# Tuning a nanobody against a head-to-tail stopper protein

The target is a head-to-tail stopper from Nocardioides sp. JQ2195, possibly just one domain of it: MRRIVVTHVQVTETTDDYGNTVTVETPVDVPRCLLAPRSSTERTDPHSPAVISGSQLYMPARSTPPAPADYFLIDGKRYDAEGEPGVWPGRGIEVAVKHIP

The starting binder is a 123-residue nanobody (VHH): QVQLVESGGGLVQAGGSLRLSCAASGANSNLFYMTWFRQAPGKEREFVAAVLRGETDPTYLPSVKGRFTISRDNAKNTVYLQMSSLKPEDTAVYYCGGSHKYIRSPSFTPDYWGQGTQVTVSS

Numbering runs sequentially along each chain and follows no antibody scheme. The site centers on a target strand running from V22 to P27, which lies against the nanobody's CDR3. CDR1 meets the target's V9, E25 and P27, while CDR2 reaches its D29 and G76.

All structures and binding effects here are computed rather than measured, and they may be mistaken. Each mutant is built on, and compared with, the best design so far, called the template. Replacements are always in the binder.

## G54S + Y102F

In CDR2, G54 grazes the target's L73 and G76. In CDR3, Y102 rests against the target's E25, and their backbones share a hydrogen bond. Taken as a pair, the replacements appear to disfavor binding in the model.

S54 settles against L73 and F102 keeps the tyrosine's contacts, but the binder's I103 and R104 lose their packing against the target's V22 and T23. That loosening may be the cost, though either replacement could cause it.

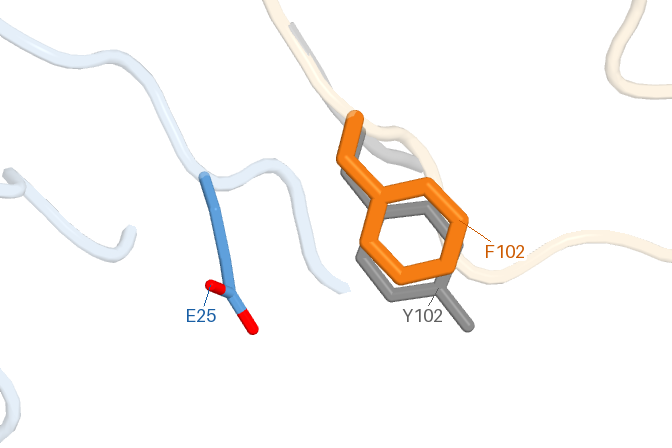
Y102F beside the target's E25, with the old side chain in gray, the new one in orange and target residues in blue. In every panel, a dashed line is a polar contact in that particular model; the text counts only contacts that most of the models share.

## Y102K + R104Y

Like Y102, the binder's R104 pairs with the target strand through its backbone, here at T23. It also leans on T23 and forms a salt bridge with E25. On trying these replacements, binding drops sharply, per the model.

No reliable binding geometry emerges. Tyrosine cannot supply arginine's positive charge, and a lysine nearby evidently does not rescue the pair.

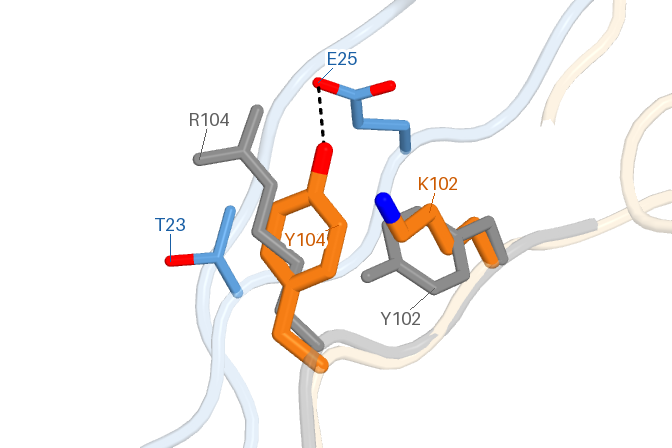
R104Y and Y102K with the target's T23 and E25.

## R53F + E55H

In CDR2, R53 forms a salt bridge with the target's D29, and E55 makes a backbone hydrogen bond with its G76. With R53F + E55H, the predicted affinity falls.

F53 lies against the target's L73, while H55 touches and hydrogen-bonds to its Y71. These contacts apparently do not repay the loss of the original polar links.

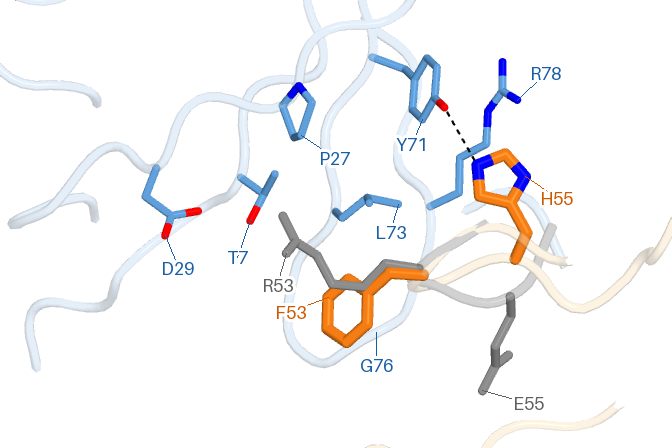
R53F and E55H among target residues including D29, Y71, L73 and G76.

## L31P + K101Y

L31 in CDR1 has no lasting contact with the target, and K101 in CDR3 only skims the strand from V24 to P27. Together, the replacements appear binding-neutral in the prediction, so the template stays.

P31 remains uninvolved, and Y101 just brushes the target's E25 and T26. Little seems to be lost or gained.

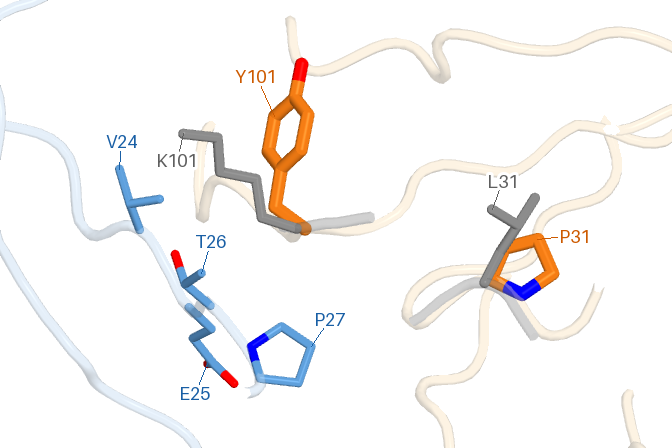
K101Y and L31P, with the target's V24 to P27.

## R53Y + E55W

Aromatic rings replace the binder's links to D29 and G76, made by R53 and E55. Binding of this mutant drops, per the model.

Y53 hardly reaches the target's L73, and W55 rests on its R78. As with R53F + E55H, rings seem a poor trade for a salt bridge and a backbone hydrogen bond.

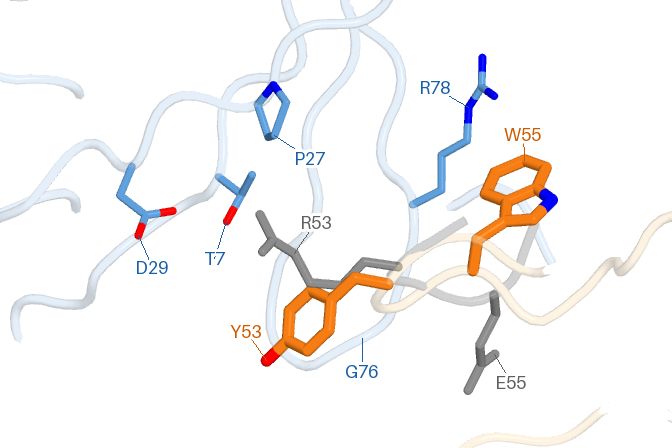
E55W and R53Y near the target's D29, G76 and R78.

## F32M + G54W + E55S + S107G

F32 in CDR1 covers the target's V9, E25 and P27. G54 and E55 sit by its G76, and S107 in CDR3 makes no regular contact. With these replacements, the computed affinity falls steeply.

The model cannot place the binder with confidence. Losing the F32 ring or crowding CDR2 with tryptophan could each be responsible.

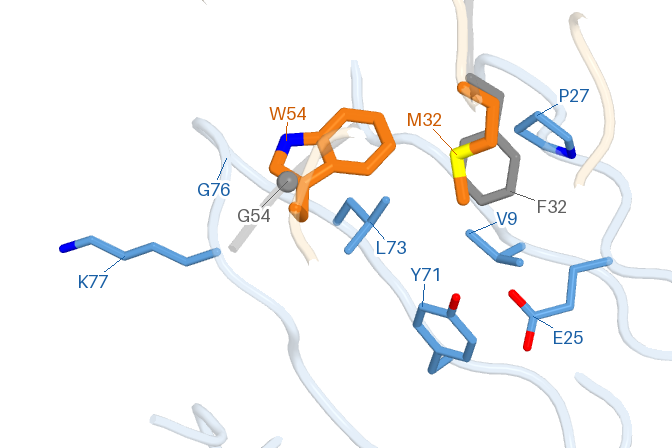
F32M and G54W with target residues including V9, P27, L73 and G76.

## T56G + K101V

T56 in CDR2 has no consistent target contact, and K101 only skims the target's V24 to P27. As a pair, these replacements appear to favor binding in the model, and the mutant becomes the template.

V101 packs against the target's T26. G56 stays out of contact, but its neighbor E55 gains a hydrogen bond to the backbone of the target's R78. A compact, branched valine may fit the strand better than lysine, and glycine may let CDR2 settle. Neither is tested alone.

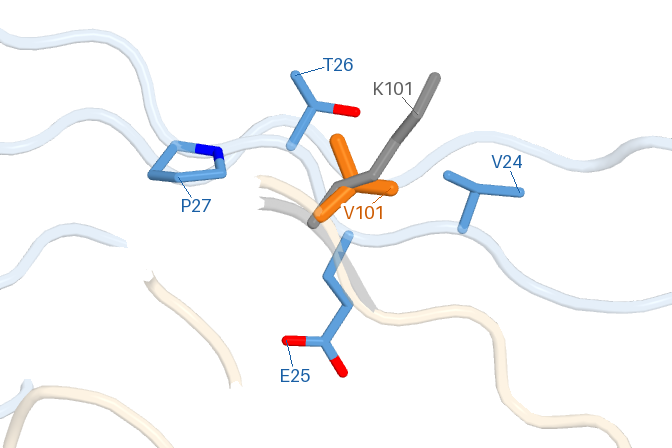
K101V beside the target's V24, E25, T26 and P27.

## F32V + L52W + R53W + R104N

This mutant alters the binder's F32 over V9 and P27, along with R53 and R104, which pair with the target's D29 and E25. L52 in CDR2 lightly touches the target's E25 and Y71. Binding drops far below the template's, per the model.

No trustworthy complex results. Both salt bridges become impossible and the CDR1 side chain shrinks, so there are several plausible causes.

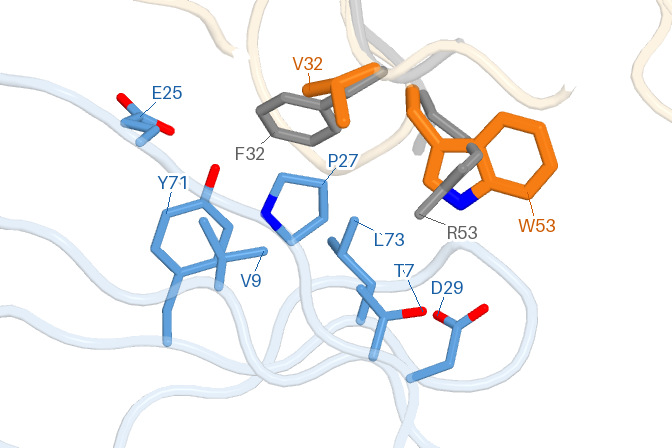
R53W and F32V laid onto the template's pose, with target residues including V9, P27 and D29.

## R53L + H100T + Y102M + S107M

The binder's R53 pairs with D29 and its Y102 lies on E25. Its H100 grazes the target's P27, while S107 has no stable partner. With these replacements, the expected affinity falls a long way.

The binder's placement becomes uncertain. Giving up the charge at 53 and the ring at 102 seems the likeliest cause, since those positions make the firmest contacts of the group.

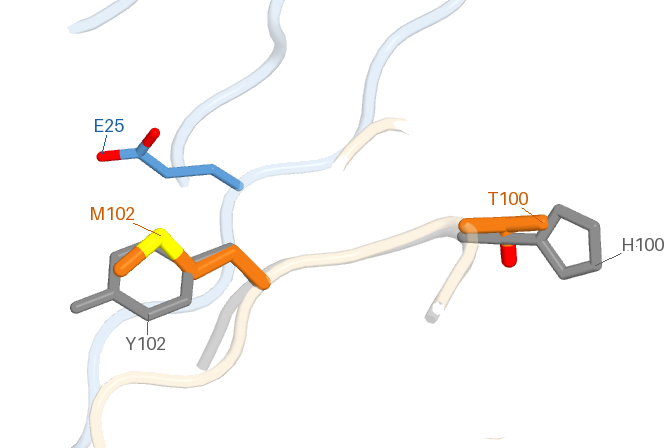
Y102M and H100T with the target's E25.

## F32H + E55F

F32 covers the target's V9, E25 and P27. In the current template, E55 hydrogen-bonds to the target's G76, R78 and H99 and rests against K77. In combination, the replacements appear to strongly disfavor binding in the prediction.

The model settles on no convincing arrangement. Phenylalanine at 55 has no side-chain hydrogen bonds to offer, and histidine at 32 is probably too polar for valine and proline partners.

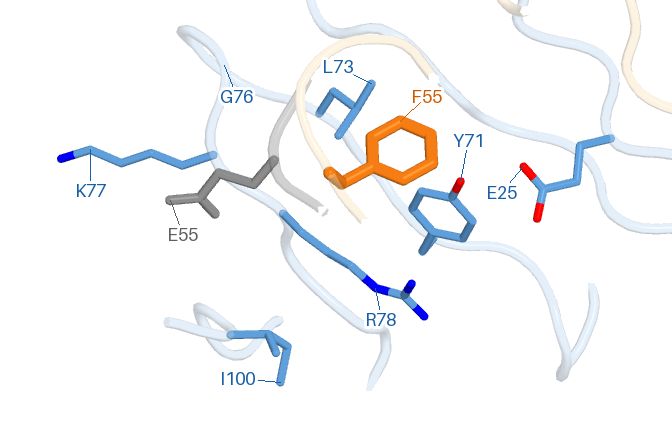
E55F among target residues including G76, K77 and R78.

## R53G + I103P

R53 supplies the salt bridge to the target's D29, and I103 in CDR3 sits on its V22 and V24. When these replacements are tried, binding drops heavily, per the model.

There is no dependable structure to inspect. Glycine removes the charge, and proline may distort the CDR3 backbone between residues 102 and 104, which both pair with the target strand.

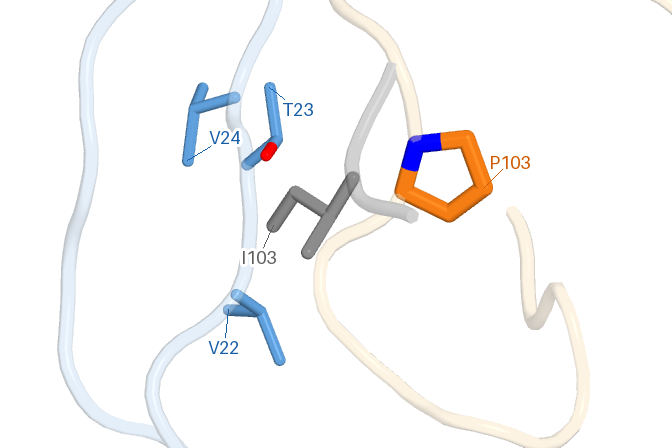
I103P laid onto the template's pose, beside the target's V22, T23 and V24.

## G54R + I103W

G54 lies just within reach of the target's L73 and G76, and I103 contacts its V22 and V24. With G54R + I103W, the predicted affinity falls markedly.

The docking is again unresolved. Both side chains grow considerably, so crowding is a reasonable guess. Arginine also brings positive charge toward the target's K77 and R78.

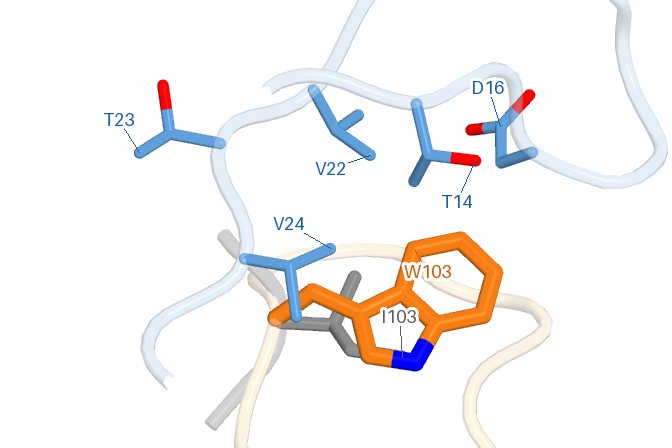
I103W with target residues including V22, T23 and V24.

## F32K + L52M

F32 spans the target's V9, E25 and P27, while L52 makes glancing contact with its E25 and Y71. Taken together, the replacements appear to disfavor modelled binding by a wide margin.

No clear binding mode survives. Leucine to methionine is a mild change, so suspicion falls on the lysine, which puts a charge where a ring covered nonpolar surface.

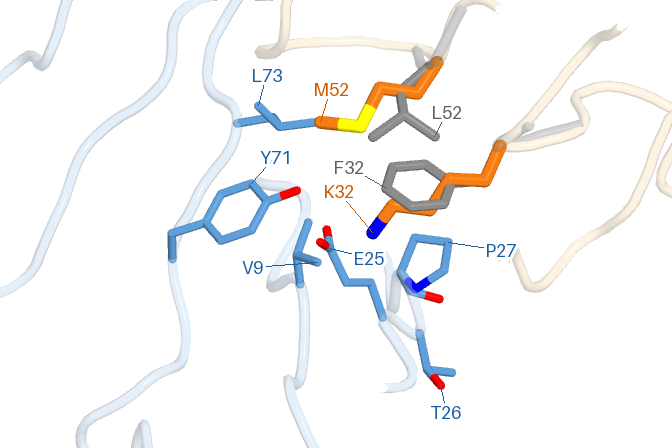
F32K and L52M laid onto the template's pose, near the target's V9, E25, P27 and Y71.

## Y33L + E55D + S107Y + F108Y

E55 engages the target's G76, K77, R78 and H99. The binder's Y33 in CDR1, and S107 and F108 in CDR3, have no persistent target contacts. Binding of this mutant rises, per the model, and it becomes the template.

D55 keeps the glutamate's contacts with a shorter side chain. Y107 reaches the target's Y18, although I103 slips off V22, and L33 and Y108 stay off the target. The new pairing of tyrosines may help, but the credit belongs to the set.

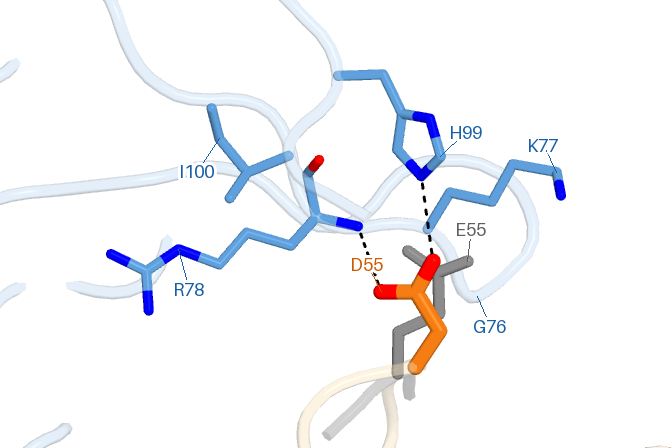
E55D among the target's G76, K77, R78, H99 and I100.

## L52I + V101I + Y107N + D111E

L52 brushes the target's E25 and Y71, V101 now packs against its V24 and T26, and Y107 meets its Y18. D111 in CDR3 has no steady partner. With these replacements, the predicted affinity stays about where it was, and the template is kept.

I52 skims the target's Y71 and L73, I101 holds T26, N107 scarcely reaches Y18, and E111 remains free. The binder's S105 regains the target's V22, but D55 loses its bonds to R78 and H99, and Y102 its packing on E25. The contacts do not explain the even result, which suggests the Y18 contact is not essential.

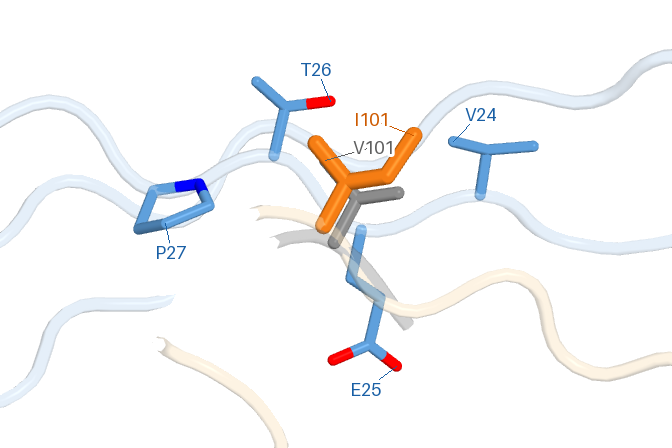
V101I beside the target's V24 to P27.

## Y102H + I103Y

Y102 lies on the target's E25 and pairs with its backbone, while I103 rests on V24. As a pair, the replacements appear to disfavor binding in the model.

H102 keeps the backbone bond and trades packing for a further hydrogen bond to E25. Y103 covers V22 and V24, and S105 touches V22, but D55 loses the target's H99. Perhaps the lost packing and the weakened CDR2 grip outweigh these additions.

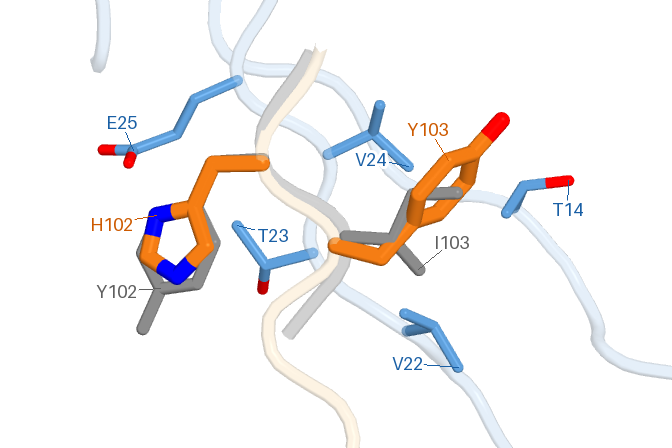
Y102H and I103Y along the target's V22 to E25.

## D55E + Y102L + R104L + Y107W

D55 holds the target's G76 to R78 and H99, Y102 and R104 grip its T23 and E25, and Y107 touches its Y18. On trying these replacements, binding drops severely, per the model.

The predicted complex is unreliable. Glutamate served at 55 in earlier templates, so the leucines are likelier causes, as they remove both the ring and the charge that meet E25.

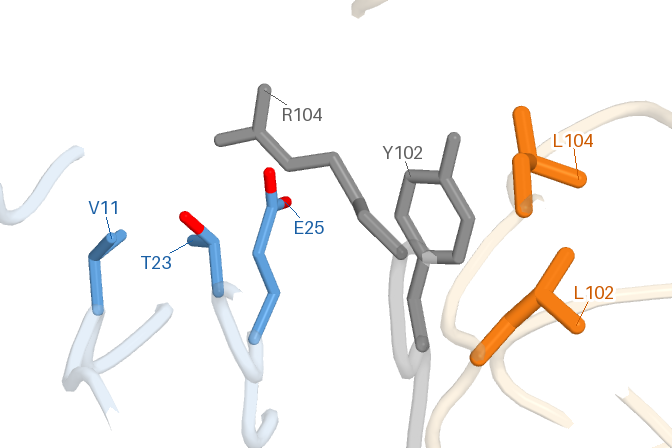
R104L and Y102L laid onto the template's pose, with the target's V11, T23 and E25.

## The resulting design

The best design carries Y33L + E55D + T56G + K101V + S107Y + F108Y: QVQLVESGGGLVQAGGSLRLSCAASGANSNLFLMTWFRQAPGKEREFVAAVLRGDGDPTYLPSVKGRFTISRDNAKNTVYLQMSSLKPEDTAVYYCGGSHVYIRSPYYTPDYWGQGTQVTVSS

It is predicted to bind far better than the starting nanobody, with moderate confidence in the modelled interface.

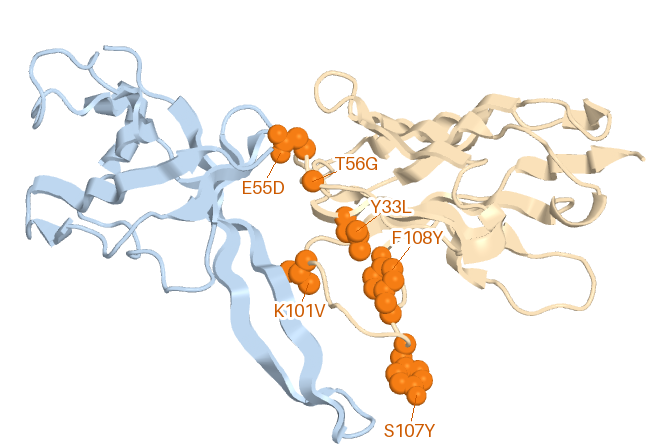
The final complex, with the target in pale blue, the binder in pale orange and the changed side chains as orange spheres.

## What this target wants

The predictions favor a CDR3 that pairs its backbone with the target's T23 and E25. Along it, they favor a branched nonpolar residue at binder position 101 against T26, tyrosine at 102 over E25, isoleucine at 103 on V24, and arginine at 104 for the salt bridge to E25. Tyrosine at 107 can reach the target's Y18 but looks optional.

In the other loops, they favor phenylalanine at 32 over the target's V9 and P27, arginine at 53 opposite D29, and glycine at 54. Position 55 suits aspartate or glutamate, next to the target's G76 to R78 and H99.

The changes to avoid are removing either arginine, replacing F32 or Y102, putting rings at 55, adding bulk at 54, and placing proline or large rings at 103. Every mutant with such a change fares worse in the model, though always with other replacements alongside, so each warning is an inference. The predicted gains come from mutants that preserve these anchors and reshape the lightly engaged positions around them.